# Reading a minibinder interface on a DUF1249 protein, edit by edit

The surface covered by this 80-residue helical minibinder belonged to a DUF1249 domain-containing protein from a Gammaproteobacteria bacterium. It ran from the target's N-terminal tail and adjoining helix, across a strand and nearby loops, to a helix late in the chain. Every structure and binding outcome described here was computed, and none was measured.

Target sequence: MKTLPKTSTHLNVCGSNFFKLRKLLQDFEGPRKSFEKSISKNEKVLIKFNLLSKTKHTLTYEVKHIHPEDSLNDFLIRFCVFIDAKMVEVISFQGEKPFPFYIKNKSVLQSSDEKHQQNTFFFDLLENLLTFAEEIIE

Starting binder sequence: MFSEEEIKERAELYMSIRGVIDFAIEDLKDYFKEEGDEEKAEEAVKALRKAVFDAAFNNPEATISDLVKAIQKFLEEALK

The binder met this surface mainly through its first and third helices. Helix 1 stretched from target K56 and H57, past F82 and L11, to K6 and T7, while helix 3 lay against target D84, A85, L11 and L4. Each design below was built on the current lead, initially the starting binder, and compared with it. Edited residues always belong to the binder.

## Design 1: P60E and L79M

P60 sat in a loop with no lasting target contact, and L79, at the end of helix 3, rested on target L4. With both edited, predicted binding was stronger, and this design became the current lead.

Neither E60 nor M79 held a steady contact, and binder R10 lost its hydrogen bond to target H57. The contacts did not explain the gain, and neither edit could be credited alone.

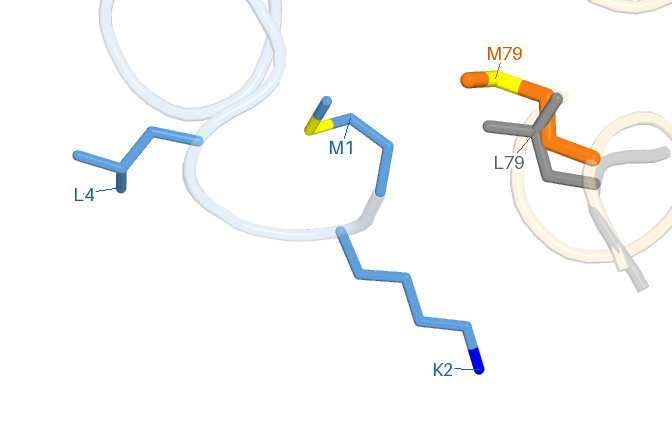
L79M near target M1, K2 and L4, with the old side chain gray, the new one orange and target residues blue. Only one of the repeated predictions is pictured each time, with dashes for its possible hydrogen bonds; the text counts only contacts that most of the models share.

## Design 2: D27Q

D27, in helix 1, packed against target P5 and K6 and hydrogen-bonded to the backbone of K6 and T7, as well as to the T7 side chain. Glutamine here made predicted binding much weaker.

Q27 kept the bonds to T7 but lost the one to K6, and binder F23 lost its backbone hydrogen bond to T7. A short carboxylate suits the exposed backbone NH groups at the start of a helix, and the longer, neutral amide probably fitted them less well.

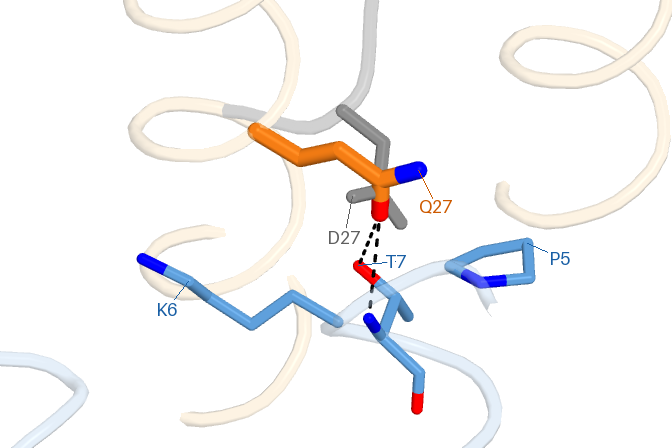
D27Q beside target P5, K6 and T7.

## Design 3: T63G

T63, in the loop before helix 3, leaned on target D84 and hydrogen-bonded to it. Predicted binding grew stronger with glycine, so T63G joined the current lead.

G63 only grazed target H57 and D84. The lost hydrogen bond was evidently dispensable, and a smaller, more flexible residue may have let the loop settle more comfortably.

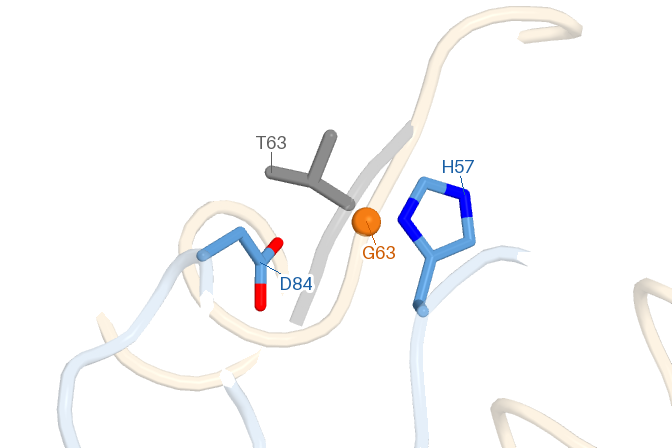
T63G with target H57 and D84.

## Design 4: I64V

At the start of helix 3, I64 packed on target F82 and A85 and made a backbone hydrogen bond with D84. Trimming it to valine left predicted binding about the same, and the edit was not kept.

V64 preserved these contacts, and binder E9 gained a hydrogen bond to target H57. The smaller branched side chain seemed sufficient for this hydrophobic patch.

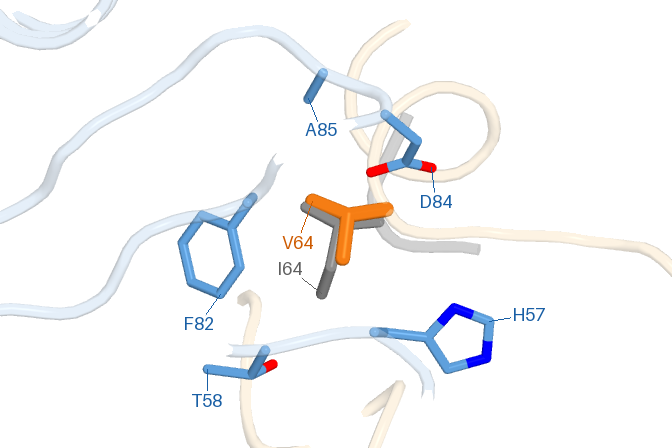
I64V among target H57, T58, F82, D84 and A85.

## Design 5: D27Q

This edit returned on the lead that now carried G63, where D27 touched target L4 and K6 and made the same hydrogen bonds to K6 and T7. The result was far weaker predicted binding.

Again the bond to the K6 backbone disappeared, along with the one between binder F23 and target T7, and binder Y31 left target K2. New contacts between binder E26 and target S112 apparently could not compensate.

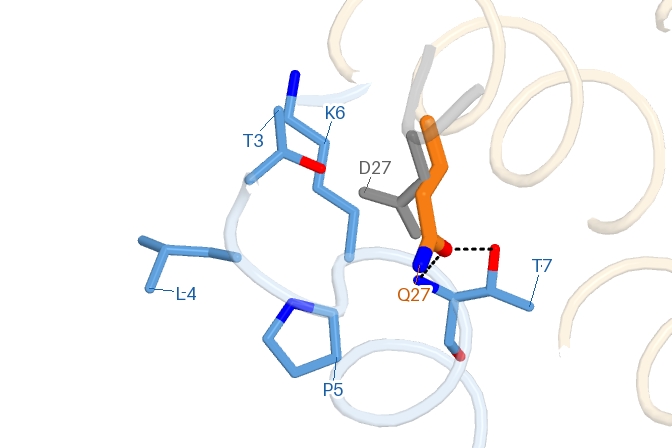
D27Q alongside target residues T3 through T7.

## Design 6: A24N

A24, in helix 1, was hydrogen-bonded through the backbone to target T7. Predicted binding became much weaker when it was replaced with asparagine.

The complex could not be modelled reliably, so no new contacts could be read. Plausibly, the helix passed too close to T7 to leave room for a larger side chain.

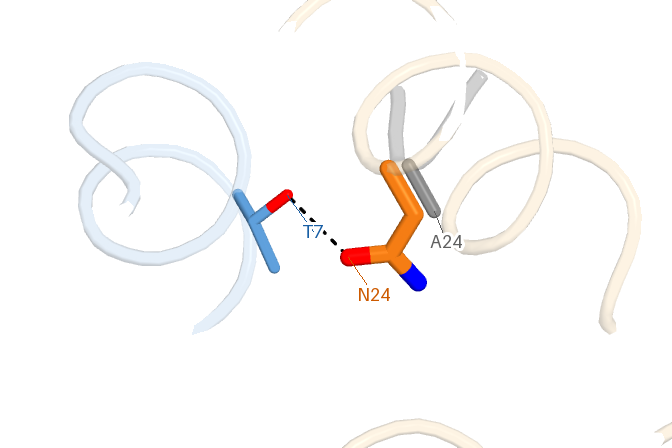
A24N next to target T7.

## Design 7: D27I

Isoleucine replaced the aspartate that touched target L4 and K6 and hydrogen-bonded to K6 and T7. This design had far weaker predicted binding.

No trustworthy binding arrangement emerged. An isoleucine side chain cannot accept hydrogen bonds, so it probably left the target's backbone groups without a partner.

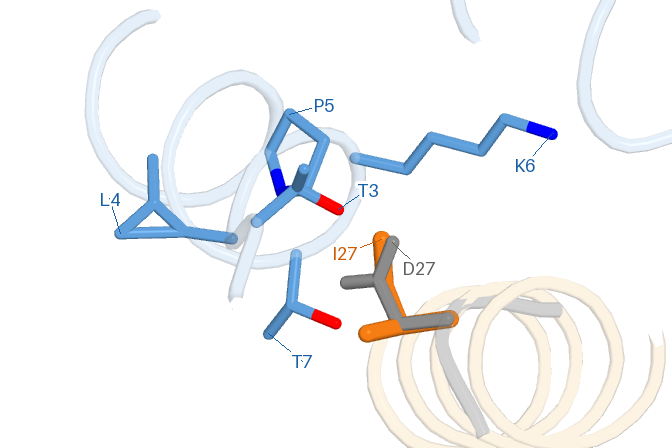
D27I, laid onto the earlier design's pose, with target residues T3 through T7.

## Design 8: E34Y

E34, late in helix 1, had no persistent target contact in the current lead. Tyrosine made little difference to predicted binding and was not carried forward.

Y34 found no stable partner either, suggesting that the position lay outside the working interface.

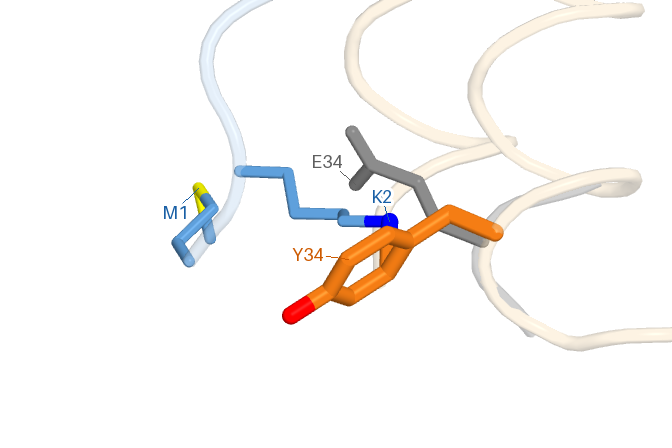
E34Y with target M1 and K2.

## Design 9: E34I

The same unengaged glutamate was changed to isoleucine. Predicted binding held roughly level, and the current lead stayed.

I34 merely brushed target M1. Charged, aromatic and aliphatic residues had fared alike here, probably because the target's tail offered little to grip.

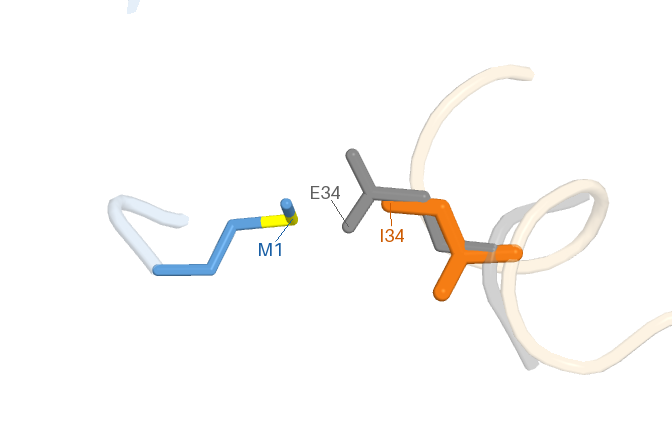
E34I near target M1.

## Design 10: Y31T and Q72P

Y31 in helix 1 rested on target K2, and Q72 in helix 3 on target L11. Together, the edits made predicted binding much weaker.

T31 only skimmed target T3, L4 and P5, and P72 held no steady contact. The interface rearranged: binder V20 left target L11 for E89, I17 replaced S16 against target F82, and F23 lost its bond to target T7. Proline disrupts helices, making Q72P a likely cause, but it was not tested alone.

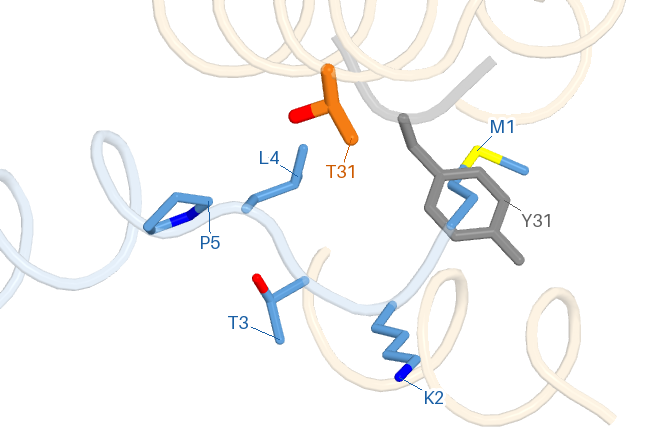
Y31T with target residues M1 through P5.

## Design 11: S16Y and Q72F

S16 in helix 1 lay against target F82, and Q72 against target L11. With aromatic residues at both positions, predicted binding was weaker.

Y16 reached target T58, C80 and F82, while F72 covered target L4, T7 and L11. However, binder V68 lost target L11 and binder L75 lost target T7. One or both rings may have displaced existing packing, so wider contact need not have meant a better fit.

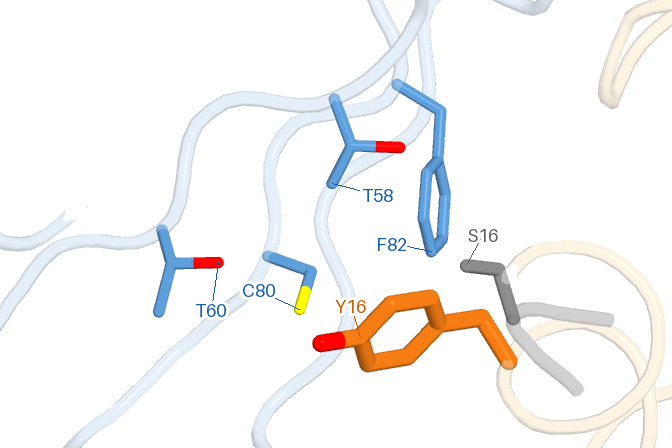
S16Y among target T58, T60, C80 and F82.

## Design 12: E26Y and M79Y

E26 in helix 1 formed a salt bridge with target K6 and a hydrogen bond with S112, while M79 scarcely reached target K2 and T3. The two tyrosines left predicted binding essentially unchanged, and neither was retained.

Y26 packed on target S112 without the salt bridge, and Y79 packed on target K2, T3 and L4. Either both edits mattered little or their effects cancelled.

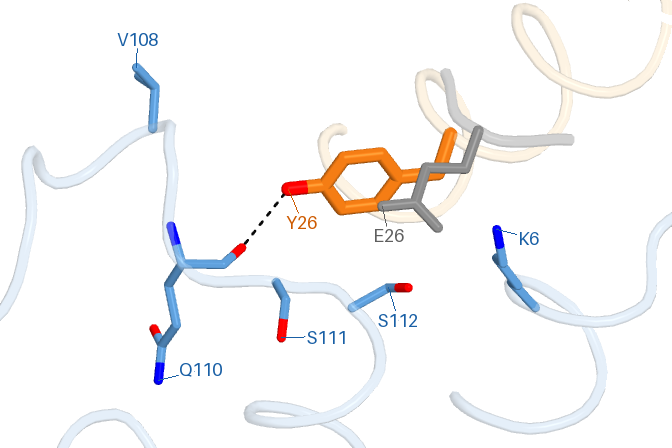
E26Y with target K6, V108, Q110, S111 and S112.

## Design 13: S16L and I64K

Both S16 and I64 packed on target F82, and I64 also met A85 and made its backbone bond with D84. Predicted binding came out far weaker for this pair.

L16 touched target C80 and F82. K64 kept the old contacts, adding target M87 and a salt bridge to E89, but binder L13 left target H57 and L75 left target T7. A charge in a hydrophobic patch, extra bulk at position 16, or both may have outweighed the additions.

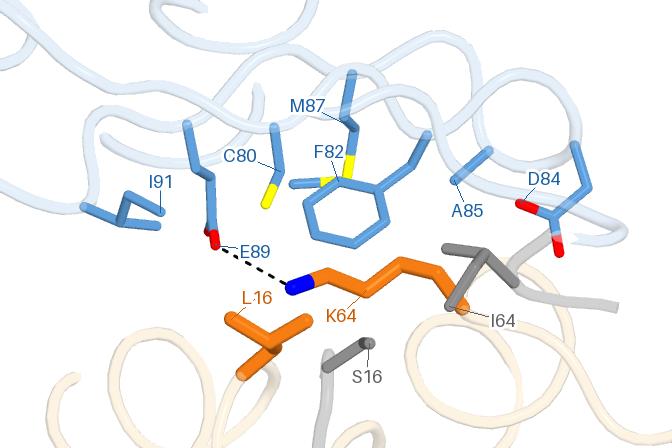
I64K and S16L with target C80, F82, D84, A85, M87, E89 and I91.

## Design 14: D22M

D22, in helix 1, was only just in reach of target S112. Methionine gave stronger predicted binding and was carried into the current lead.

M22 packed against S112, although binder Y31 lost its contact with target K2. A flexible, nonpolar side chain could probably cover this edge of the site without the cost of stripping water from a carboxylate.

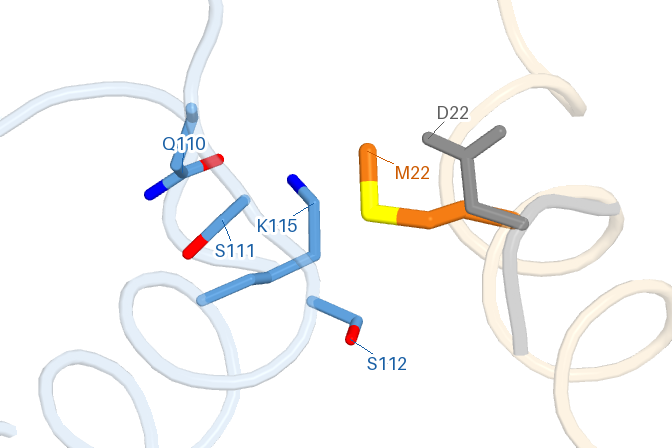
D22M beside target Q110, S111, S112 and K115.

## Design 15: E26D

This edit shortened the glutamate that formed a salt bridge with target K6. Predicted binding hardly moved, and E26 stayed.

D26 hydrogen-bonded to target S112 instead. The salt bridge thus appeared replaceable, perhaps because binder D30 could also pair with K6.

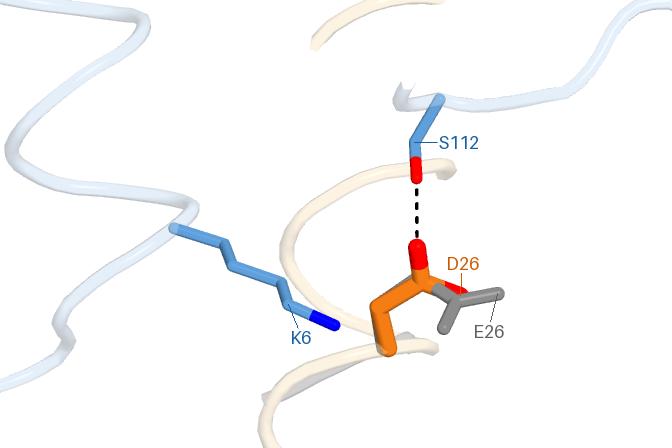
E26D with target K6 and S112.

## Design 16: A24H and D27G

A24 made its backbone bond with target T7, while D27 packed on target P5 and K6 and hydrogen-bonded to K6 and T7. Editing both produced much weaker predicted binding.

The binder could not be placed with confidence. Histidine added bulk near T7 and glycine removed the carboxylate. Given the earlier single edits at these positions, either might have been enough.

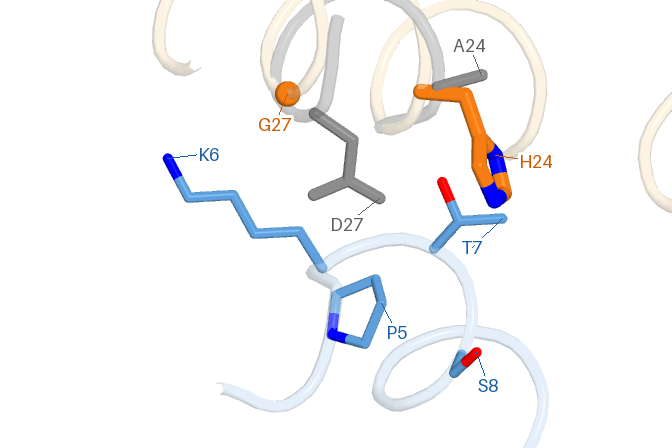
D27G and A24H, laid onto the earlier design's pose, with target P5, K6, T7 and S8.

## Design 17: I64V and K73N

I64 still contacted target F82, A85 and D84, whereas K73 in helix 3 had no regular partner on the target. Predicted binding was comparable to the current lead's, and neither edit was adopted.

V64 kept the isoleucine's contacts and N73 remained unengaged, which probably explained the tolerance. Binder E9 gained a hydrogen bond to target H57, while binder S16 lost one to target T58.

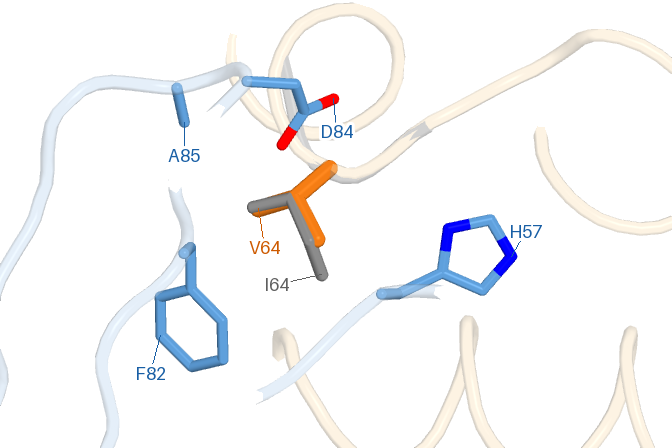
I64V with target H57, F82, D84 and A85.

## Design 18: D27E

Glutamate kept the charge and added a methylene to the residue that packed on target P5 and K6 and hydrogen-bonded to K6 and T7. Predicted binding was far weaker.

E27 retained the packing and the bonds to T7. Like glutamine, however, it missed the K6 backbone, and binder F23 lost its bond to target T7. Charge alone was insufficient, and the site appeared to need aspartate's exact reach.

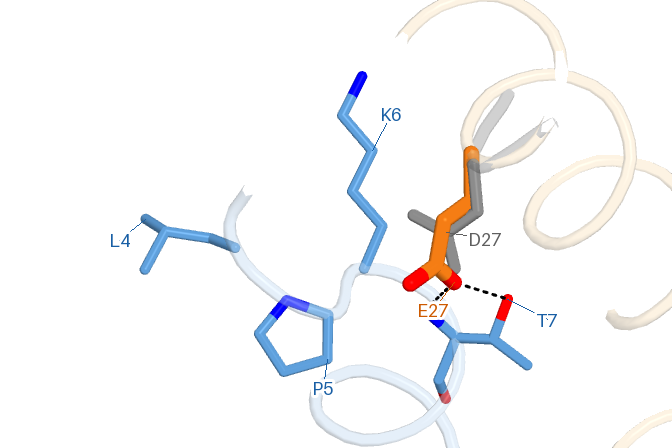
D27E beside target L4, P5, K6 and T7.

## Design 19: I64V

Valine alone replaced the isoleucine that contacted target F82, A85 and D84, now with M22 present. There was no appreciable change in predicted binding, so I64 remained.

V64 held the same contacts, with binder E9 again gaining a bond to target H57 and S16 losing its bond to T58. Isoleucine's extra methyl group seemed to add little.

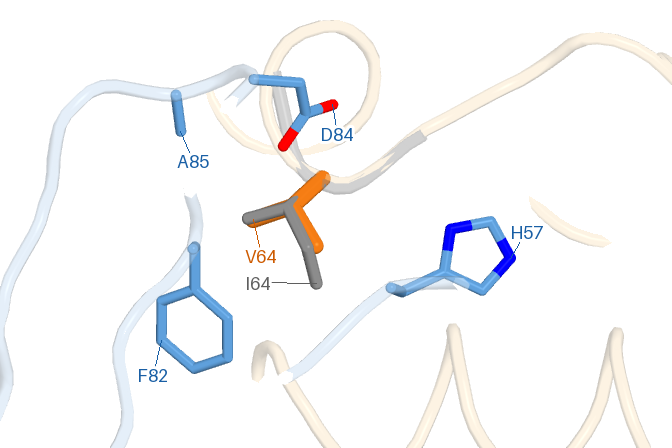
I64V near target H57, F82, D84 and A85.

## The best design and what the target wants

Design 14 was the best overall, carrying D22M, P60E, T63G and L79M. Its predicted binding was much stronger than the starting binder's, and its interface was modelled with confidence.

Final binder sequence: MFSEEEIKERAELYMSIRGVIMFAIEDLKDYFKEEGDEEKAEEAVKALRKAVFDAAFNNEEAGISDLVKAIQKFLEEAMK

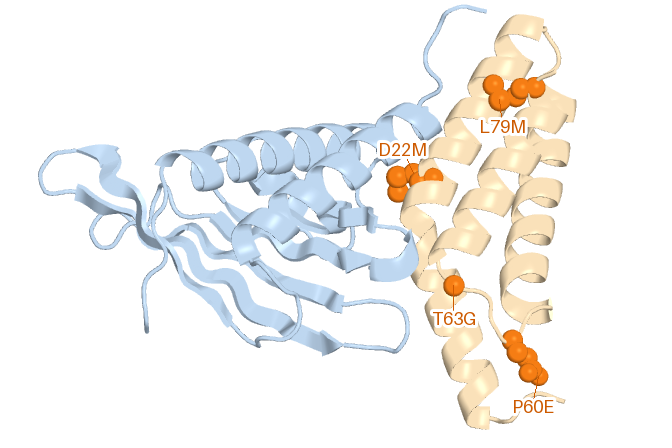
The final complex, with the target pale blue, the binder pale orange and side chains that differ from the start as orange spheres.

Above all, the predictions favored a close fit to target K6 and T7, with aspartate at binder position 27 and a small alanine at 24. Beside them, binder F23 packed against target K6, T7, H10, S112, K115 and H116. It looked central, although it was never edited.

Around target F82 and A85, the predictions favored isoleucine or valine at binder position 64 and retaining the small serine at 16. Binder V20, V68 and Q72 covered target L11, and S65 hydrogen-bonded to target D84. Methionine at 22 and glycine at 63 each strengthened predicted binding, while position 34 was permissive and 26 accepted either acidic residue.

The changes to avoid, by these predictions, were replacing D27, even with glutamate, and enlarging A24. Bulky residues at 16, lysine at 64, and proline or phenylalanine at 72 were also suspect, though each appeared only in paired edits. Added contacts did little for predicted binding when the existing fit was disturbed.